Editing a nanobody against a phospholipase D-like protein

The surface this nanobody covers is made of short helical stretches and neighbouring loops, where hydrophobic side chains lie among a few charged ones. It belongs to a phospholipase D-like domain-containing protein from Bacteroidales.

Target sequence: MYKRRLKGYASVGYKIQQSDSKDLFGVGQSAIFTGKNYQDSFFADLLNASKSIIISATKLWFAKRVPILELLAELSARGVEVIVFTRQLSDKDKMLLSGVQVNVKEKLSLHASIIDKSVVWYGSVNYLGYNAEDNHTMRIMESSIAEEVIEILYE

Starting nanobody: QVQLQESGGGSVQAGGSLRLSCVASGSSFSDSMMDWYRQAPGKQRELVAGIFPTGFAGYGDFVKGRFTISRDNAKNTVYLQMDSLKPEDTAVYYCAADEFLDYGTEEEYWGHGTQVTVSS

Folding the sequences together gives this model.
């Protein structure tokens, strides 16, 4: 149950939203998702990317996740800058991520996705790997947080 | 358990073509990523191409553009179409299957290999 109810909402355009809200993506608000219910909202953010996508995932596992591989390749082909940070890059994963810039960082410890330097997904969810149902991620619409996470990834 | 049988290897002149086949039996083919590897004498085995059940495929840099991987899920078969063959493509080609299991684990199965020889 993700709704935090509005106060003063009737005349002001902000609100707290949950993963089941489909009308207010892009409004400055946060939501909490689980490893099983984050995907539709995450894919919607990726589909709307116009400039850049940075994904930090400590372990890559693409098994039944072909839709995300296809989407990243399509976005890269359209000129969106797609960057992945991970701890290790196997030959198979390198082959599957053709057209994507991969930065190997052996001590990488965080899972995050930053879209257009303004939307941040952050938590225990691995966006390019396997997730248990009880993993969680927060979606944050805040460019200052995006800048901070990017600085951490490039340190 | 998955058992894999390659066929279609042989000898050709440079510039020629071959089509390798790999038939899978046993466990579910429809859930497996299928790969082709090759190994020349004295060299390490290298990944040639891979294909997911959905048809999404990737290729090693050295063969991209000349080889095409495909699969027929109804026949439990994966193919490697090899065009514009070069002498350096001479190797034993192996079919492999990655059966994806629950919770991010997988099991890997290998065929016995088929020889491809490309003469100048």
């Amino acid at each position: 149950m993700y709704k935090r109810r509005l106060k003063g909402y009737a005349s002001v355009g902000y609100k707290i939203q949950q993963s089941d809200s489909k009308d207010l993506f892009g409004v400055g608000q946060s939501a909490i998702f689980t490893g099983k219910n984050y995907q539709d909202s995450f894919f919607a953010d990726l589909l709307n990317a116009s400039k850049s996508i940075i994904i930090s995932a400590t372990k890559l596992w693409f098994a039944k996740r072909v839709p995300i591989l296809e989407l990243l390749a399509e976005l890269s082909a359209r000129g969106v800058e797609v960057i992945v940070f991970t701890r290790q890059l196997s030959d198979k994963d390198k082959m599957l991520l053709s057209g994507v810039q991969v930065n190997v960082k052996e001590k990488l410890s965080l899972h995050a996705s930053i879209i257009d330097k303004s939307v941040v997904w952050y938590g225990s969810v691995n966006y390019l790997g396997y997730n248990a149902e009880d993993n969680h991620t927060m979606r944050i619409m805040e460019s200052s947080i995006a800048e901070e996470v990017i600085e951490i990834l490039y340190e | 358990q998955v058992q894999l049988q390659e066929s279609g290897g042989g000898s050709v002149q440079a510039g020629g073509s071959l089509r390798l086949s790999c038939v899978a039996s046993g466990s579910s083919f429809s859930d497996s990523m299928m790969d082709w590897y090759r190994q020349a004498p004295g060299k390490q085995r290298e990944l040639v191409a891979g294909i997911f059940p959905t048809g999404f495929a990737g290729y090693g840099d050295f063969v991209k553009g000349r080889f095409t991987i495909s699969r027929d899920n109804a026949k439990n078969t994966v193919y490697l179409q090899m065009d514009s063959l070069k002498p350096e493509d001479t190797a034993v080609y192996y079919c492999a299957a990655d059966e994806f299991l629950d919770y991010g684990t997988e099991e890997e199965y290998w065929g016995h290999g088929t020889q491809v020889t490309v003469s100048s």

Numbering is sequential along each chain, not an antibody scheme. The target's helices present V66, L69, E70, D91, K92, M95 and L96, mostly to the binder's CDR1 and CDR2 loops and framework. The target's loops present F62 to CDR2, and W61, A63 and Y130 to CDR3.

All structures and binding changes here are computed predictions, not measurements. Each candidate is compared with the template, the best design so far.

We begin with L101F in CDR3, where the leucine only grazes target W61. With this edit, the predicted association seems to hold. Phenylalanine also just grazes W61, suggesting a peripheral position, and binder L47 loses contact with target D91. The template keeps L101.

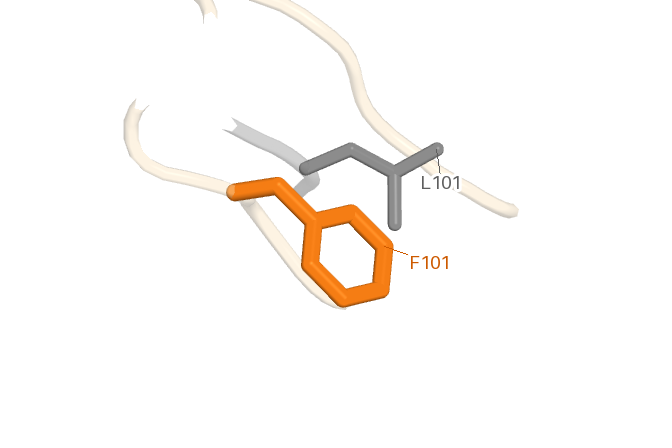
L101F, with no target residue near enough to draw; close-ups show old side chains in gray, new ones in orange and target residues in blue. Only one of the repeated predictions is pictured each time, with dashes for its possible hydrogen bonds; the discussion ignores those that don't recur across predictions.

F52L replaces a CDR2 ring that rests against target F62, V66, L69 and L96. It is predicted to be a neutral change for binding. Leucine retains only L96, so the ring's wider reach appears dispensable. The template is unchanged.

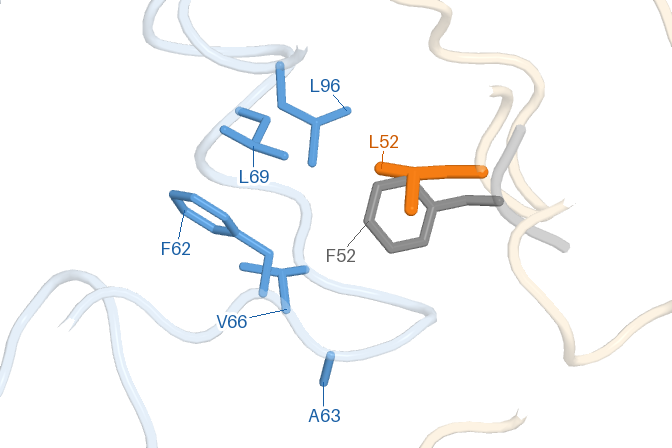
F52L with target F62, A63, V66, L69 and L96.

Y59E alters a CDR2 tyrosine that brushes target M95. Placed in the template, it leaves modelled binding about where it was. Glutamate meets M95 just as lightly, perhaps leaving its charge in water. Y59 stays.

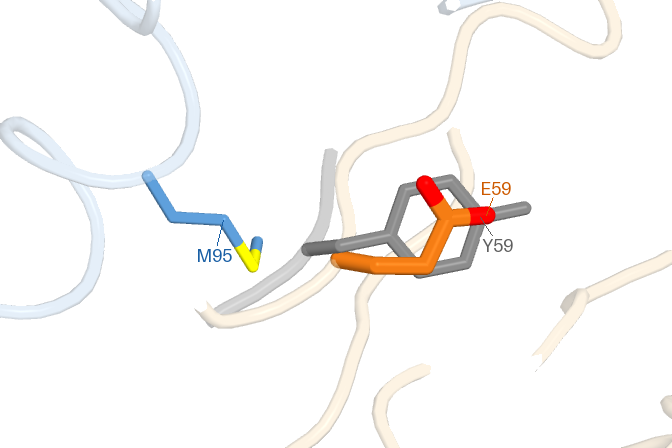
Y59E beside target M95, with the old binder laid onto the new pose.

G50D adds a side chain where CDR2 lightly touches target M95. Swap it in and the nanobody ends up a far weaker predicted binder, with no reliable bound pose. A carboxylate may be costly to bury near this hydrophobic residue. The edit is dropped.

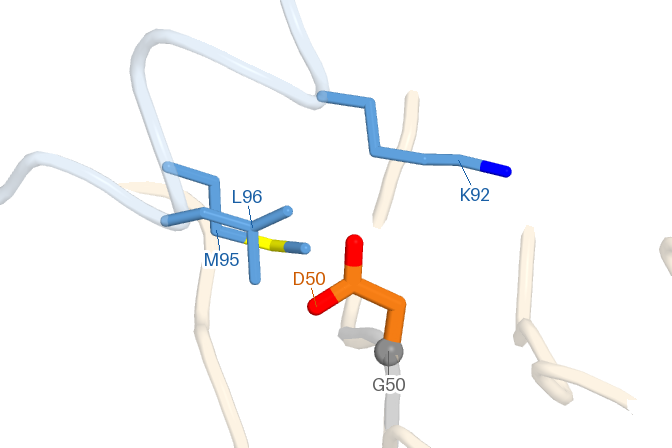
G50D laid onto the earlier design's pose, with target K92, M95 and L96.

Y103D changes a CDR3 tyrosine lying against target Y130. With it, the predicted association seems to improve. Aspartate hardly reaches Y130, but binder D102 gains a backbone hydrogen bond to that residue, so removing the ring may let the loop settle differently. Y103D enters the template.

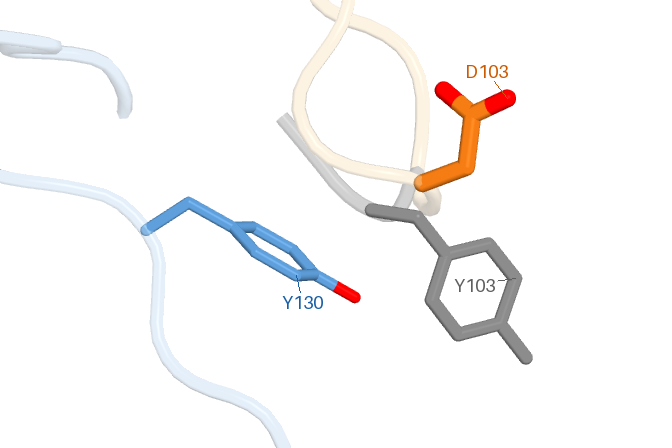
Y103D with target Y130.

The next candidate pairs F56W with G104R. In CDR2, F56 sits against target V66, L69, E70 and L96, while G104 in CDR3 makes a backbone hydrogen bond to target W61. Together the edits are a large setback for predicted binding, and no dependable pose emerges. Either bulkier residue could crowd the interface, and neither is kept.

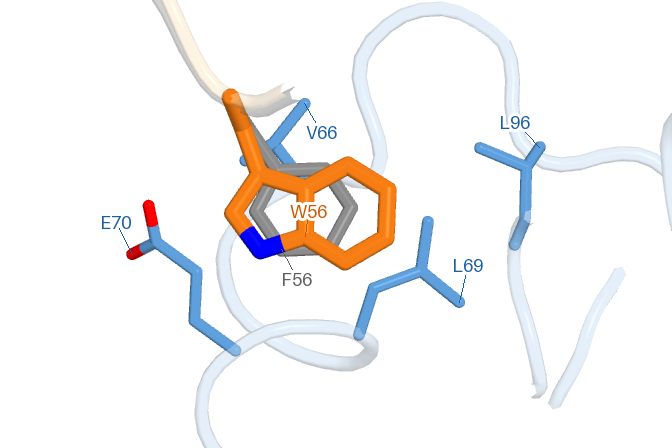
F56W with target V66, L69, E70 and L96.

T54I edits a CDR2 threonine in contact with target V66. In the template, it shifts computed binding very unfavorably, leaving the pose uncertain. Although isoleucine seems a natural partner for valine, its extra bulk or missing hydroxyl may disturb the loop. T54 stays.

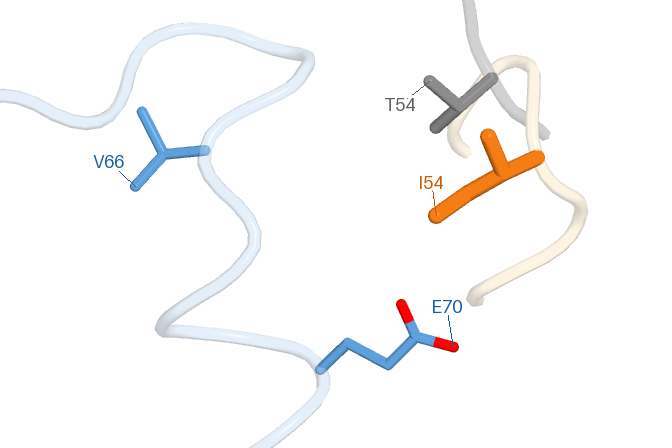
T54I with target V66 and E70.

F56M returns to the ring covering target V66, L69, E70 and L96, this time alone. Swap it in and the nanobody is expected to bind far more weakly, with no convincing placement on the target. Flexible methionine probably cannot reproduce the flat face of phenylalanine, which is retained.

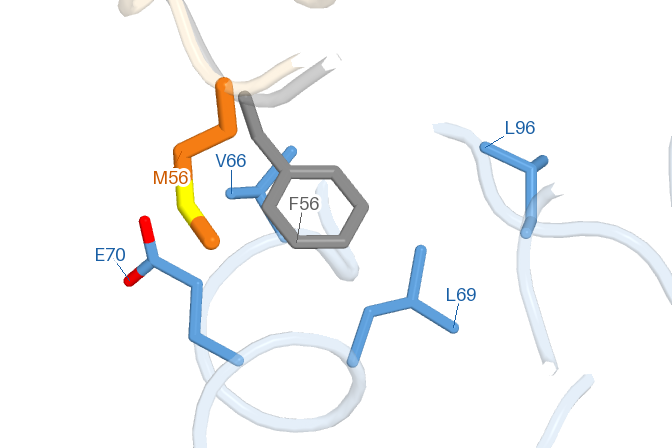
F56M laid onto the earlier design's pose, with target V66, L69, E70 and L96.

Y59L revisits the tyrosine at the edge of target M95. With this edit, the modelled association seems to improve. Leucine still only brushes M95, so the contacts do not explain the gain. Y59L joins Y103D in the template.

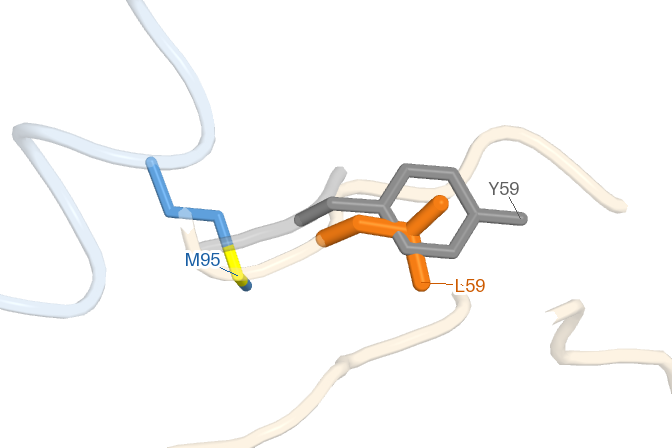
Y59L with target M95.

D35G and A57I come together. In CDR1, D35 forms a salt bridge with target K92, whereas A57 in CDR2 has no consistent target contact. The pair is a major setback for predicted binding and yields no trustworthy pose. Losing the salt bridge is a plausible cause, but the isoleucine could also contribute. Both are discarded.

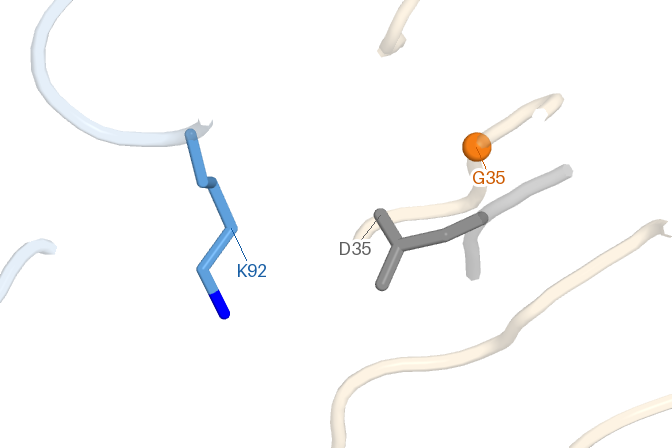
D35G with target K92.

T105G removes a CDR3 side chain that skims target W61. Placed in the template, it leaves predicted binding essentially unmoved. Glycine skims W61 too, suggesting that the threonine adds little. The edit is not adopted.

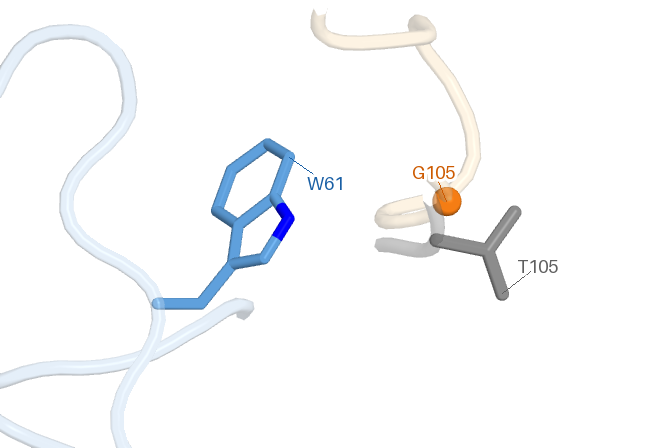
T105G with target W61.

G58W puts a tryptophan where CDR2 just meets target M95. Swap it in and the modelled binder ends up much weaker, without a reliable pose. There is probably too little room for an indole ring beside the helix. G58 remains.

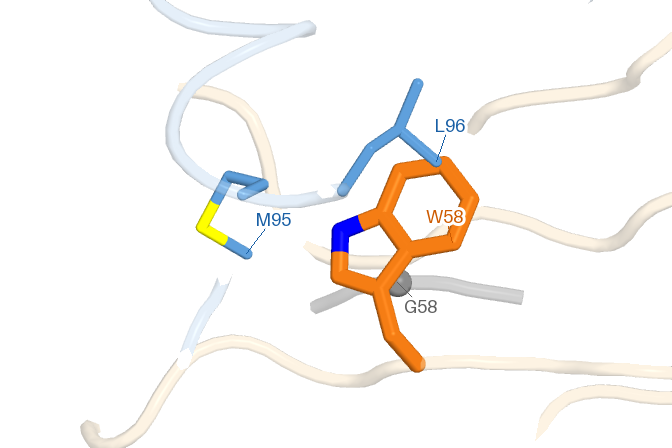
G58W with target M95 and L96.

F100M replaces the CDR3 ring nestled against target W61 and A63. With it, the predicted association seems to deteriorate sharply. Methionine contacts target W61 and Y130, and binder G104 loses its backbone bond to W61. New contacts from binder F52, T54 and E106, to target A63, V66 and W61 respectively, do not compensate. The ring may hold CDR3 in position, and it stays.

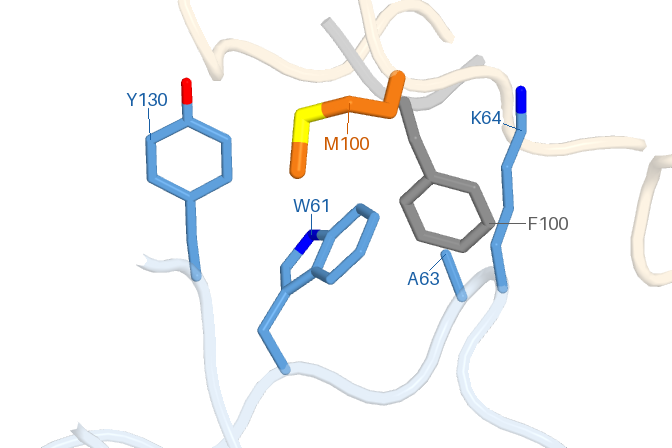
F100M with target W61, A63, K64 and Y130.

F100L puts a branched side chain in place of that same partner of target W61 and A63. It is a large setback for computed binding. Leucine lies against target W61 and K64, and binder E106 gains packing and a hydrogen bond with W61. However, the binder loses G104's backbone bond and L47's contact with target D91. Hydrophobicity alone appears insufficient, and F100 is kept.

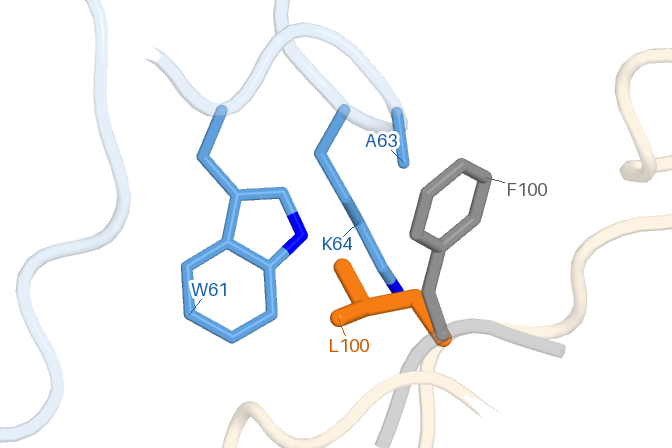
F100L with target W61, A63 and K64.

Another candidate combines L59F in CDR2 with E106D in CDR3, where the old residues lightly touch target M95 and W61 respectively. The pair leaves predicted binding about where it was. Phenylalanine still grazes M95, while aspartate forms a hydrogen bond to W61. That bond may be worth little, or the edits may offset each other. Neither is carried forward.

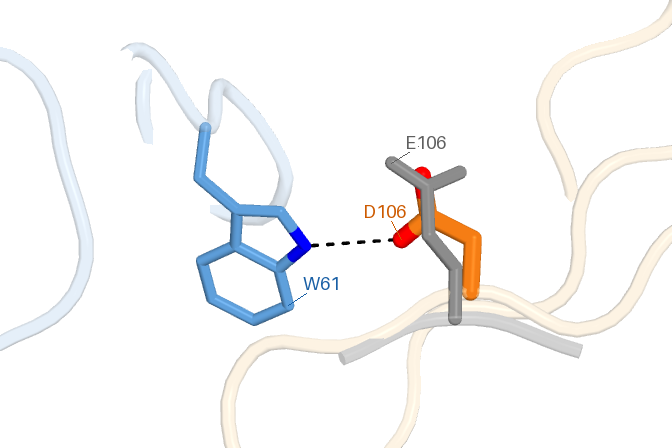
E106D with target W61.

G50A is paired with D98V. The CDR2 glycine brushes target M95, and the CDR3 aspartate forms a salt bridge with target K92. Swap in both and the nanobody ends up a far stronger predicted binder. A50 and V98 each graze K92, and binder E106 gains a hydrogen bond to target W61. Since binder D35 already pairs with K92, a second carboxylate may cost more to strip of water than it repays. Alanine may also fill a small gap unsuited to aspartate. Neither edit can be credited alone, and both enter the template.

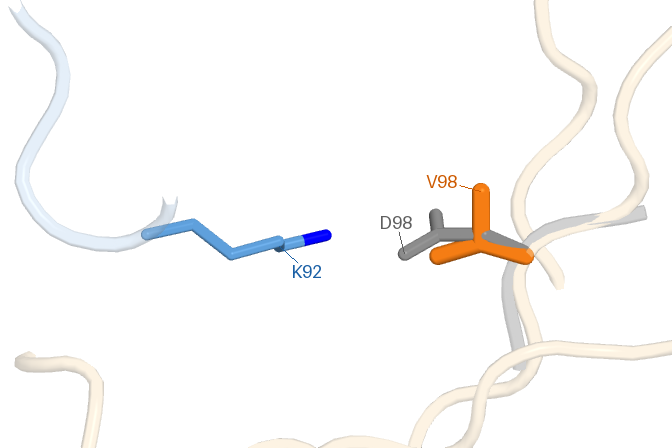
D98V beside target K92, with the old binder laid onto the new pose.

F100K brings a positive charge to the position facing target W61 and A63. With it, the predicted association seems to deteriorate greatly. Lysine lies along target W61 and Y130, and binder K64 gains a hydrogen bond to target S98. Meanwhile binder L47 loses target D91, and binder F56 loses target V66. As with methionine and leucine, the missing ring is the likely problem. The edit is rejected.

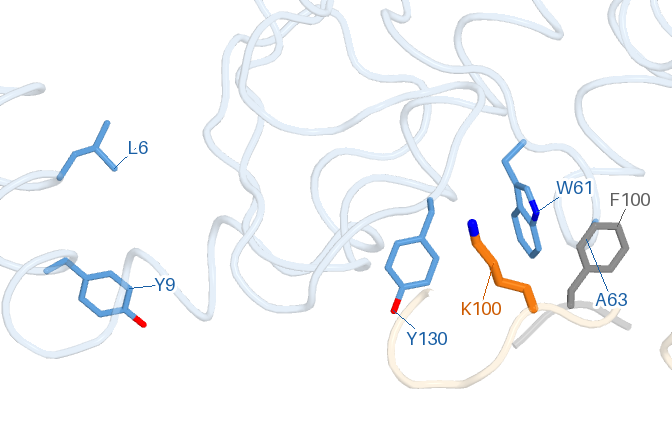
F100K with target L6, Y9, W61, A63 and Y130.

The best design carries G50A, Y59L, D98V and Y103D. It is predicted to bind far better than the starting nanobody, with a confidently modelled interface.

Final sequence: QVQLQESGGGSVQAGGSLRLSCVASGSSFSDSMMDWYRQAPGKQRELVAAIFPTGFAGLGDFVKGRFTISRDNAKNTVYLQMDSLKPEDTAVYYCAAVEFLDDGTEEEYWGHGTQVTVSS

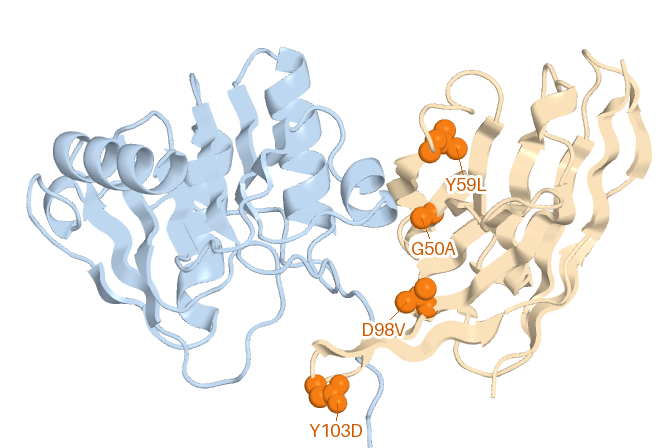
The final complex, with the target pale blue, the binder pale orange and side chains that differ from the start as orange spheres.

Against this target, the predictions favor two phenylalanines on the binder: F56 over target V66, L69, E70 and L96, and F100 against target W61 and A63. Binder M33, L47 and F52 extend the hydrophobic contact, although leucine also serves at 52. In CDR3, G104 and E106 form hydrogen bonds to target W61, and D102 to target Y130.

Around target K92, the favored arrangement is a salt bridge from binder D35, with the small nonpolar pair A50 and V98 nearby. At the binder's margins, leucine at 59 and aspartate at 103 are preferred to tyrosine. The predictions argue against nonaromatic residues at 56 or 100, aspartate at 50, isoleucine at 54 and tryptophan at 58, as well as the combinations F56W with G104R and D35G with A57I.